Researcher: The target is a BrnT family toxin from Sphingomonadales: MEVLMTVFQPVSHSSDRVMAVLVAGLELEFGRGAAEALAQRFIAAEECDFTWDARDQERWLGAYEAPGDSDFELDRVAIIGFLDRQWFVAVCIVDGDGMAHGMIGRRTFSNEQGARKAFVTQR

The starting minibinder is: MDVSGETIAELERDLKIFHAWLRLTRELRAEYEKAQKEGGEDHTDDIKRLEQIEKNLIKFIKIHEKQLAKLQ

Structure prediction before any mutation:
């Protein structure tokens, strides 16, 4: 089970209207569609930061090896935590400075035992 | 677009957009702060979100600059 959040969720995120204004401004400068993918990447990075900051435990999985280029010093780190009244397990991509660059997946669980089982087996 | 497939040109283009994004964020925040101070409009939530966006954009730019430097 995953928590799915977007920047443009209606009603309950009044601050999301400011992101829409900013994206519109970017589109005026760079053309329609120029910023949509970048905005999605930015919002995913924000979600990664919240998830990373909420971690209770880490389990380092080894180097992150992307196809075609492996000279970046990035690691895969499994994490477990509790956020927004749900247990979660995720895999984050982290650099040598401890900075989370992204998240490969996030699953949520209604109870700790389910999350613990997923955490210890996460590859 | 993934981490292993990025090129110098793509990173430079993205950074140009990120810097414009940061400028627009700062301008909009200043506009809302002025409207709140002078006009009594309540922009507290919008200003808070813009502050968060600004902080996170600076971090995002730093990550991309680090990636670009590594390829050069």
């Amino acid at each position: 089970m995953e928590v799915l959040m977007t920047v443009f969720q209606p009603v309950s995120h009044s601050s999301d209207r400011v992101m829409a204004v900013l994206v519109a401004g970017l589109e005026l400068e760079f053309g329609r569609g120029a910023a949509e993918a970048l905005a999605q990447r930015f919002i995913a990075a924000e979600e990664c930061d919240f998830t990373w900051d909420a971690r209770d435990q880490e389990r380092w999985l080894g180097a992150y090896e992307a196809p075609g280029d492996s000279d970046f010093e990035l690691d895969r780190v499994a994490i477990i935590g509790f956020l927004d009244r749900q247990w979660f397990v995720a895999v984050c991509i982290v650099d040598g400075d401890g900075m989370a660059h992204g998240m490969i997946g996030r699953r949520t669980f209604s109870n700790e035992q389910g999350a613990r089982k997923a955490f210890v087996t996460q590859r | 677009m993934d981490v292993s497939g990025e090129t110098i040109a793509e990173l430079e283009r993205d950074l140009k957009i990120f810097h414009a994004w940061l400028r627009l964020t700062r301008e909009l925040r200043a506009e809302y702060e002025k409207a709140q101070k002078e006009g009594g409009e309540d922009h507290t939530d919008d200003i808070k979100r813009l502050e968060q966006i600004e902080k996170n954009l600076i971090k995002f730019i730093k990550i991309h600059e680090k990636q670009l430097a590594k390829l050069q």

Where do they meet?

Modeller: Two binder helices cover a hydrophobic patch formed by the target's Met19, Leu22, Leu26, Leu38 and Phe42, bordered by charged residues such as Glu29, Arg41 and Asp49. All structures and binding outcomes here come from computation, not measurement. Edited residues are the binder's, and the partners they touch are the target's.

Researcher: The first round changes tryptophan 21 to isoleucine and isoleucine 63 to leucine. What happens?

Modeller: Trp21 spans that hydrophobic patch, while Ile63 rests against Met99. Together the edits are predicted to weaken binding and are dropped. Ile21 reaches only Leu26, and Leu63 moves to His101. An underfilled patch is a plausible cause, though either edit could contribute.

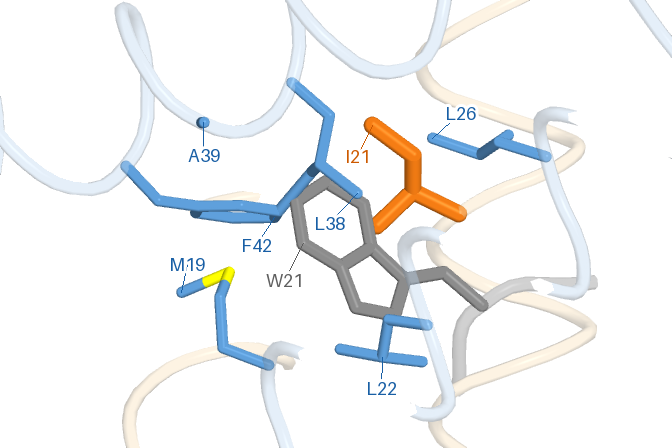
Tryptophan 21 to isoleucine, with the old side chain gray, the new one orange and target residues, including Leu26 and Phe42, blue. These views use one predicted model apiece and draw its polar contacts as dashes; the discussion ignores those that don't recur across predictions.

Researcher: What about aspartate 2 to leucine?

Modeller: Asp2, in the opening loop, has no steady partner. Predicted binding is stronger, making this the baseline for further edits. Leu2 nestles against Tyr64, Ile93, His101 and Gly102, probably adding a nonpolar foothold beyond the central patch.

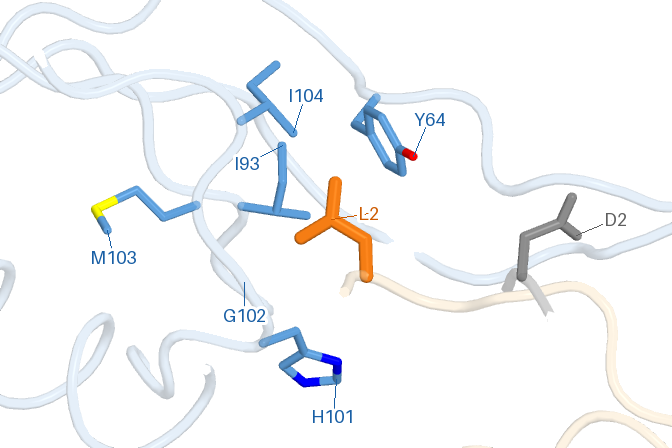
Aspartate 2 to leucine near target Tyr64, Ile93 and His101, with the old binder overlaid on the new pose.

Researcher: And leucine 2 to methionine with isoleucine 63 to leucine?

Modeller: Leu2 holds that foothold, and Ile63 now touches Met99 and His101. The modelled interface deteriorates, so the baseline stands. Met2 only grazes His101, and Leu63 loses Met99; either loss might be responsible.

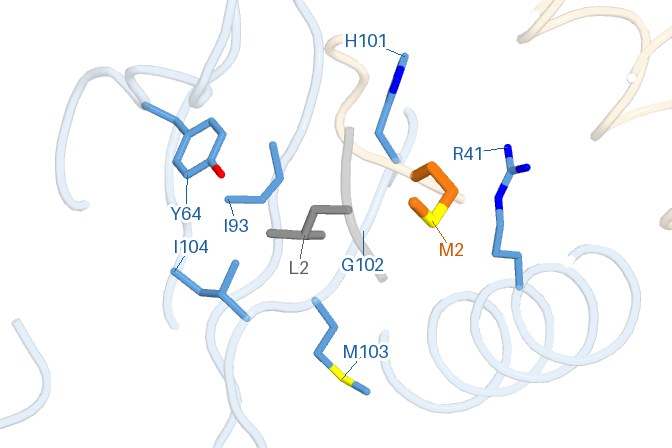
Leucine 2 to methionine near target Tyr64, Ile93 and His101.

Researcher: Aspartate 46 to glutamate?

Modeller: Asp46, on the second helix, forms a salt bridge with Arg17 and touches Val18. The edit is predicted to be neutral and is not kept. Glu46 retains only Val18, suggesting the bridge contributes little.

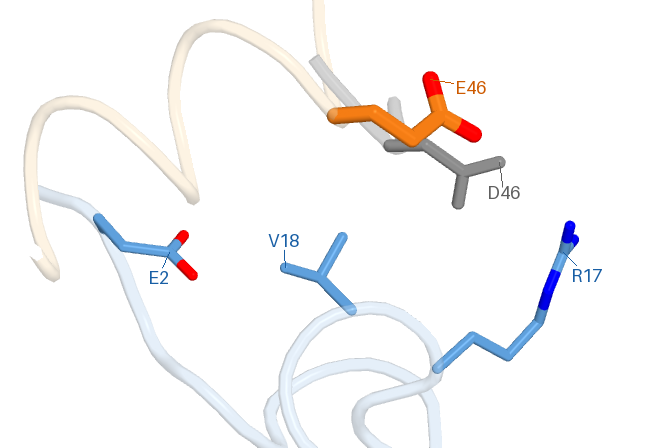
Aspartate 46 to glutamate beside target Arg17 and Val18.

Researcher: How does leucine 28 to serine fare?

Modeller: Leu28, on the first helix, lies against Val21 and Leu22. Predicted binding is about the same, and leucine stays. Ser28 just brushes Leu22, while binder Lys66 gains Phe72 and binder Leu2 loses Gly102. The packing at 28 seems dispensable.

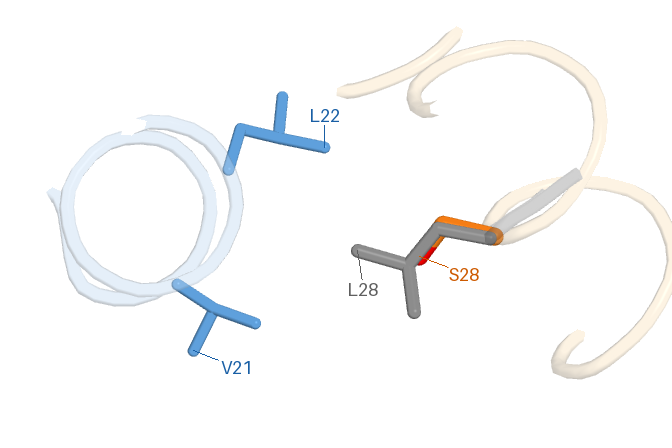
Leucine 28 to serine beside target Val21 and Leu22.

Researcher: Lysine 59 to leucine?

Modeller: In this baseline, Lys59 on the second helix only skims Asp49 and Met99. The variant is predicted to bind worse and is discarded. Leu59 skims the same pair, so local contacts do not explain the result. Elsewhere, binder Glu6 loses its bridge to Arg41, and binder Leu2 loses Gly102.

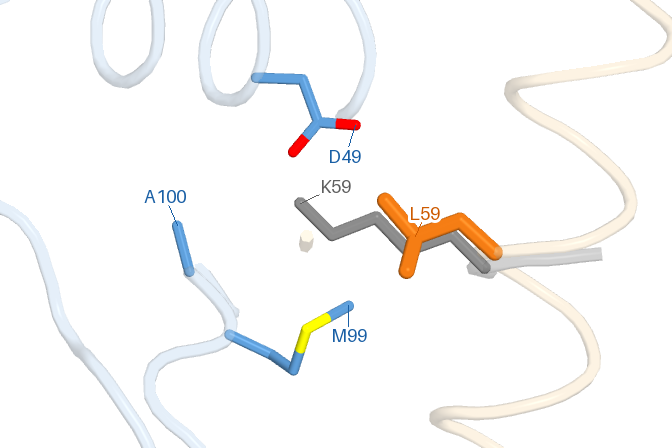
Lysine 59 to leucine near target Asp49 and Met99.

Researcher: What does glutamate 6 to serine do?

Modeller: Glu6 pairs with Arg41 from the opening loop. Predicted binding hardly changes, and the baseline holds. Ser6 has no lasting contact, so this salt bridge looks optional, perhaps because binder Asp14 also pairs with Arg41.

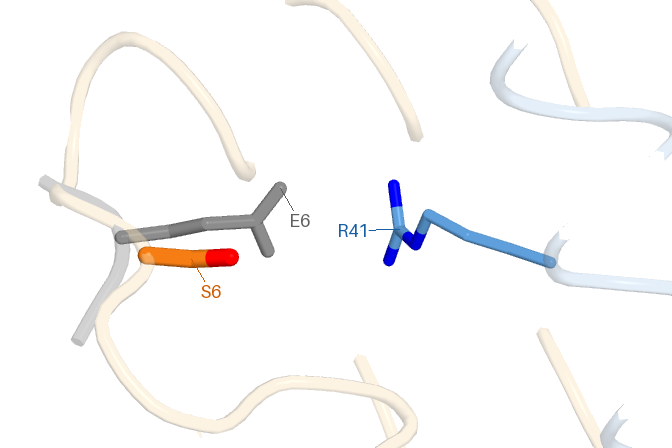
Glutamate 6 to serine near target Arg41.

Researcher: Asparagine 56 to serine?

Modeller: Asn56, midway along the second helix, touches Phe42 and hydrogen-bonds to Glu46. The edit is predicted to be beneficial and joins the baseline. Ser56 still touches both but hydrogen-bonds to Asp49 instead, and binder Lys66 gains Phe72. The short hydroxyl side chain may fit this acidic border more comfortably.

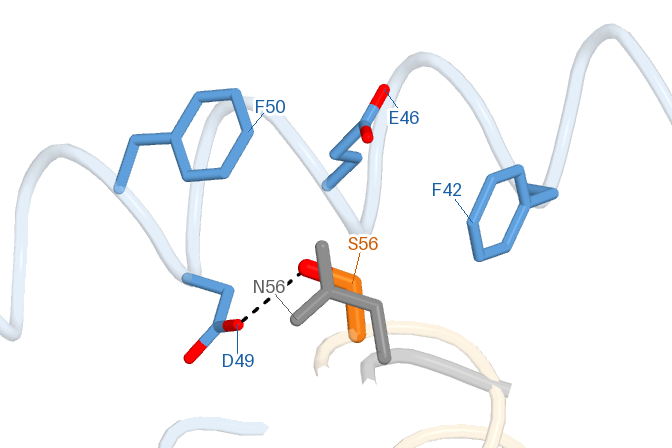
Asparagine 56 to serine among target Phe42, Glu46 and Asp49.

Researcher: And aspartate 46 to glutamate on this baseline?

Modeller: Here Asp46 touches only Val18. The edit is again predicted to be neutral and is left out. Glu46 keeps that contact, apparently gaining nothing from its extra length.

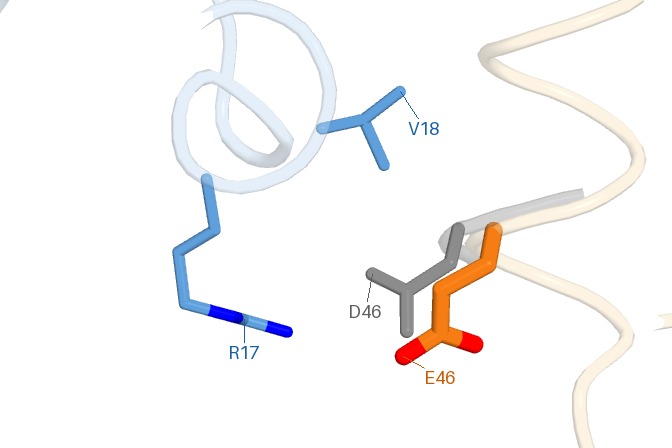
Aspartate 46 to glutamate near target Arg17 and Val18.

Researcher: Isoleucine 63 to phenylalanine?

Modeller: Ile63, on the second helix, sits against Met99 and His101. Predicted binding is weaker, so isoleucine remains. Phe63 keeps only His101. Binder Ser56 switches its hydrogen bond from Asp49 to Glu46, and binder Lys59 and Lys66 lose packing. Leucine at 63 also misses Met99, suggesting that isoleucine's shape matters beyond its hydrophobicity.

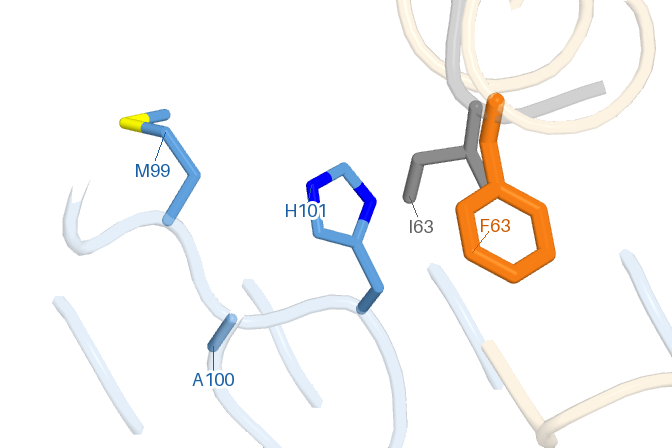
Isoleucine 63 to phenylalanine beside target Met99 and His101.

Researcher: What comes of leucine 24 to arginine?

Modeller: Leu24, on the first helix, covers Gly25 and Leu26. The variant is predicted to bind about as well and is not adopted. Arg24 keeps both contacts, hydrogen-bonds to the Gly25 backbone and pairs with Glu29. The cost of stripping water from these groups may offset the gain, as may contacts lost by binder Leu2 and Lys66.

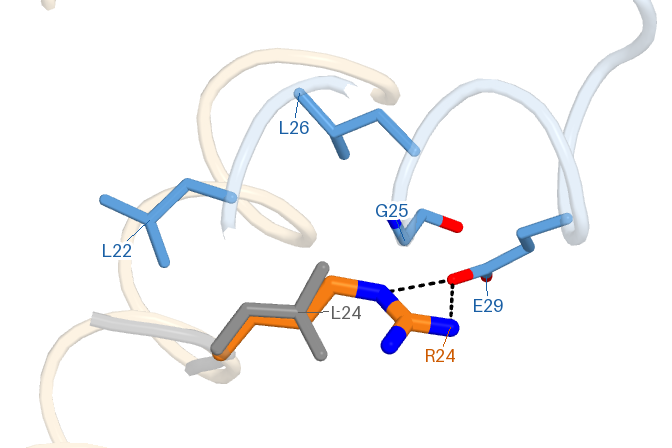
Leucine 24 to arginine near target Gly25, Leu26 and Glu29.

Researcher: Lysine 70 to arginine?

Modeller: Lys70, at the second helix's end, touches Asp71 and Phe72. Predicted binding stays level, and lysine is retained. Arg70 meets the same partners, as might be expected of another long, positive side chain.

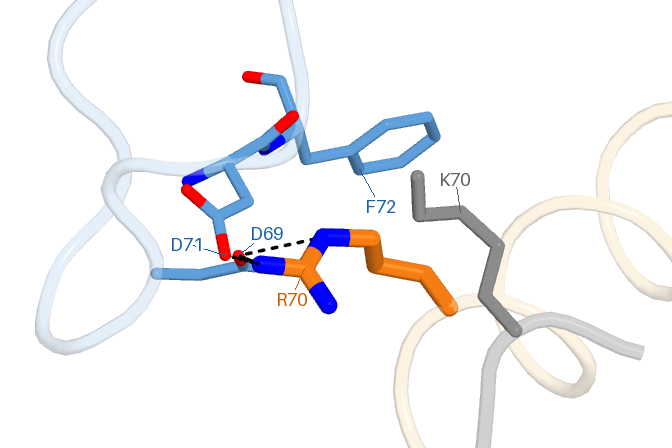
Lysine 70 to arginine beside target Asp71 and Phe72.

Researcher: Arginine 23 to glutamate?

Modeller: Arg23, on the first helix, forms a salt bridge with Glu29. The charge reversal is predicted to be neutral and is not carried forward. Glu23 finds no steady partner, so the bridge probably adds little.

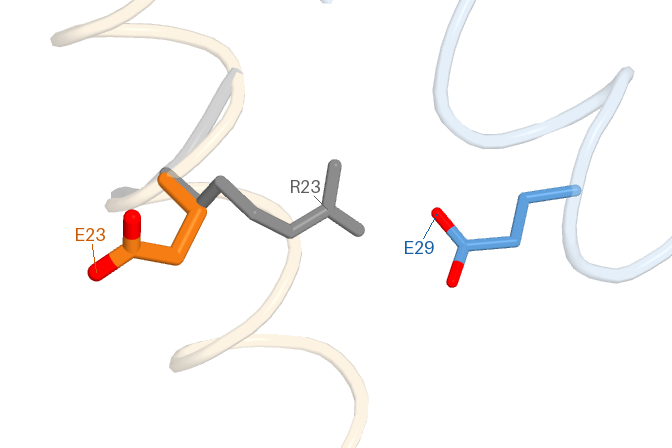
Arginine 23 to glutamate near target Glu29.

Researcher: How about tryptophan 21 to glycine?

Modeller: Trp21 contacts Met19, Leu22, Leu26, Leu38, Ala39 and Phe42. This edit is predicted to be deleterious and is dropped. Gly21 scarcely reaches Leu26, and binder Ser56 loses its hydrogen bond to Asp49. Glycine likely leaves a cavity over the patch and may also loosen the helix.

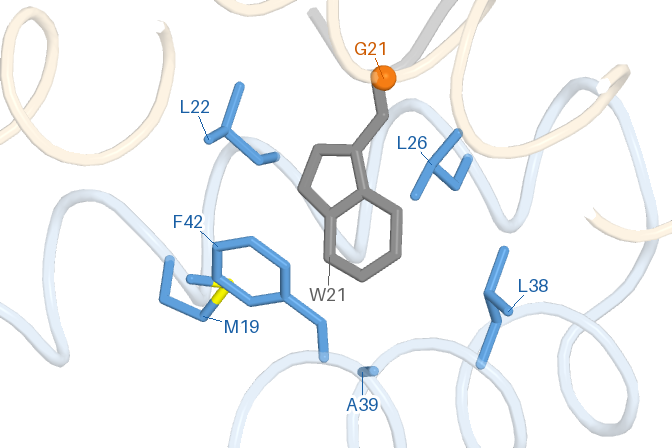
Tryptophan 21 to glycine among target Met19, Leu22, Leu26 and Phe42.

Researcher: Phenylalanine 18 to leucine with tryptophan 21 to phenylalanine?

Modeller: Phe18 leans on Leu38, one helical turn from Trp21 in the central patch. The modelled interface improves, and both edits enter the baseline. Leu18 keeps Leu38, while Phe21 covers Met19, Leu22, Leu26 and Phe42. In the binder's loop, Met1 gains His101, and Leu2 gains Ala44 and a backbone hydrogen bond to Arg41. The smaller pair may let the binder settle differently while still covering the patch, but neither edit can be credited alone.

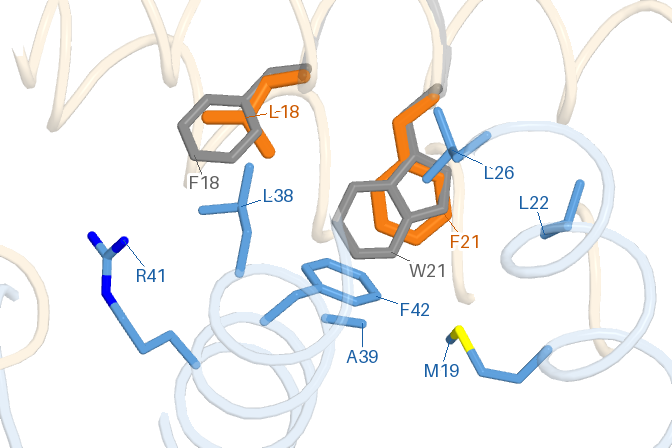
Phenylalanine 18 to leucine and tryptophan 21 to phenylalanine among target Leu22, Leu26, Leu38 and Phe42.

Researcher: Glutamine 52 to valine with lysine 59 to leucine?

Modeller: On the second helix, Gln52 touches Phe50, while Lys59 now touches Met99 and bridges to Asp49 and Asp53. Predicted binding is similar, and neither edit is kept. Val52 retains Phe50, but Leu59 loses the bridges and the binder's opening loop sheds contacts. Valine might compensate, though the contacts do not show how.

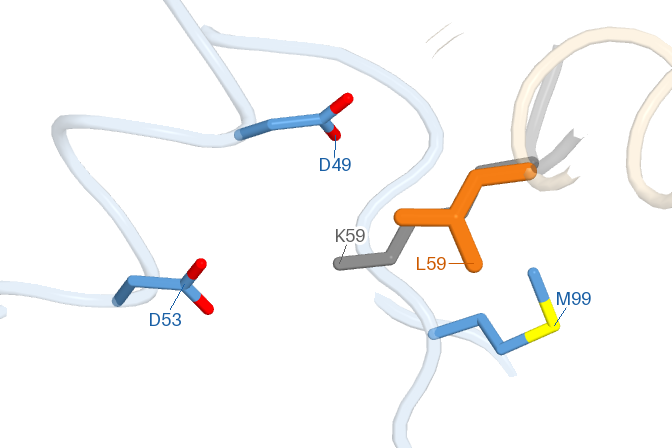
Lysine 59 to leucine near target Asp49, Asp53 and Met99.

Researcher: Lysine 70 to leucine?

Modeller: Lys70 lies against Asp71 and Phe72, now hydrogen-bonding to the Asp71 backbone. The edit is predicted to leave binding much as it is, so the baseline stands. Leu70 keeps only Phe72, and binder Met1 shifts to Gly102. That hydrogen bond appears expendable.

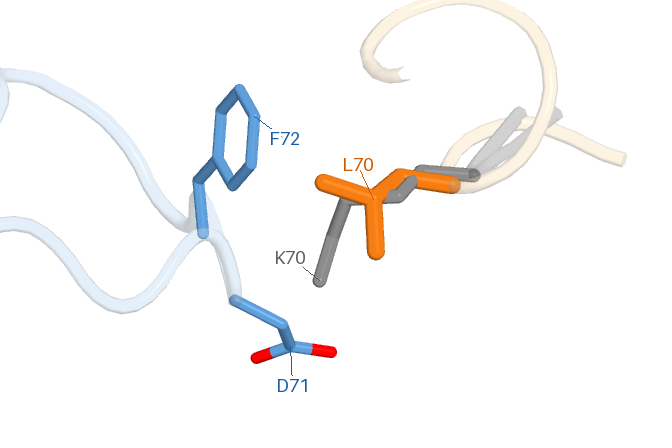
Lysine 70 to leucine beside target Asp71 and Phe72.

Researcher: And leucine 2 to aspartate with lysine 59 to arginine?

Modeller: Leu2 now touches Ala44, Ala45, Cys48, His101 and Gly102, and its backbone bonds to Arg41 and His101. Lys59 bridges to Asp49 and Asp53. The pair is predicted to be neutral and is not adopted. Asp2 makes only glancing contacts, while Arg59 preserves both bridges. Arginine may offset the loss, or Leu2 may matter less in this baseline; the round cannot distinguish these.

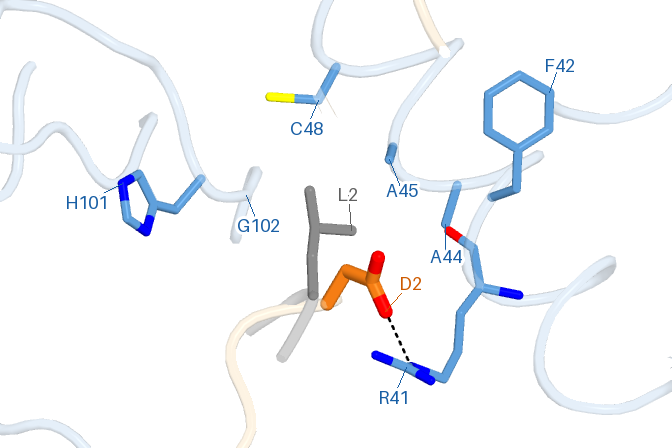
Leucine 2 to aspartate near target Arg41, Ala45 and His101.

Researcher: Which design comes out best overall?

Modeller: The one combining aspartate 2 to leucine, phenylalanine 18 to leucine, tryptophan 21 to phenylalanine and asparagine 56 to serine. It is predicted to bind far better than the start, with a confidently modelled interface: MLVSGETIAELERDLKILHAFLRLTRELRAEYEKAQKEGGEDHTDDIKRLEQIEKSLIKFIKIHEKQLAKLQ

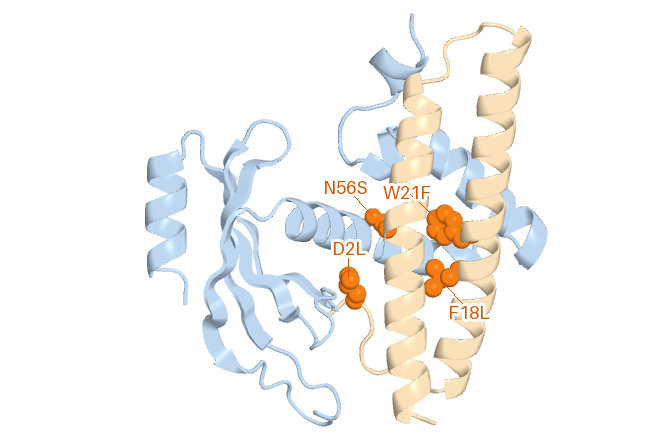
The final complex, with the target pale blue, the binder pale orange and side chains that differ from the start as orange spheres.

Researcher: What does this target want from a binder?

Modeller: The predictions favor an aromatic ring at binder position 21 over the hydrophobic patch, with phenylalanine alongside leucine at 18 the best combination tried. They also favor serine at 56 near target Asp49, isoleucine at 63 against target Met99 and His101, and leucine at 2, although its benefit may depend on context. A positive side chain at 59 is the safer choice beside the target's aspartates.

They argue against glycine at 21 and phenylalanine at 63 and, from paired edits only, against isoleucine at 21, leucine at 63 and methionine at 2. Making or breaking salt bridges at binder positions 6, 23, 24 and 46 changes predicted binding little, as do the edits tried at 28 and 70.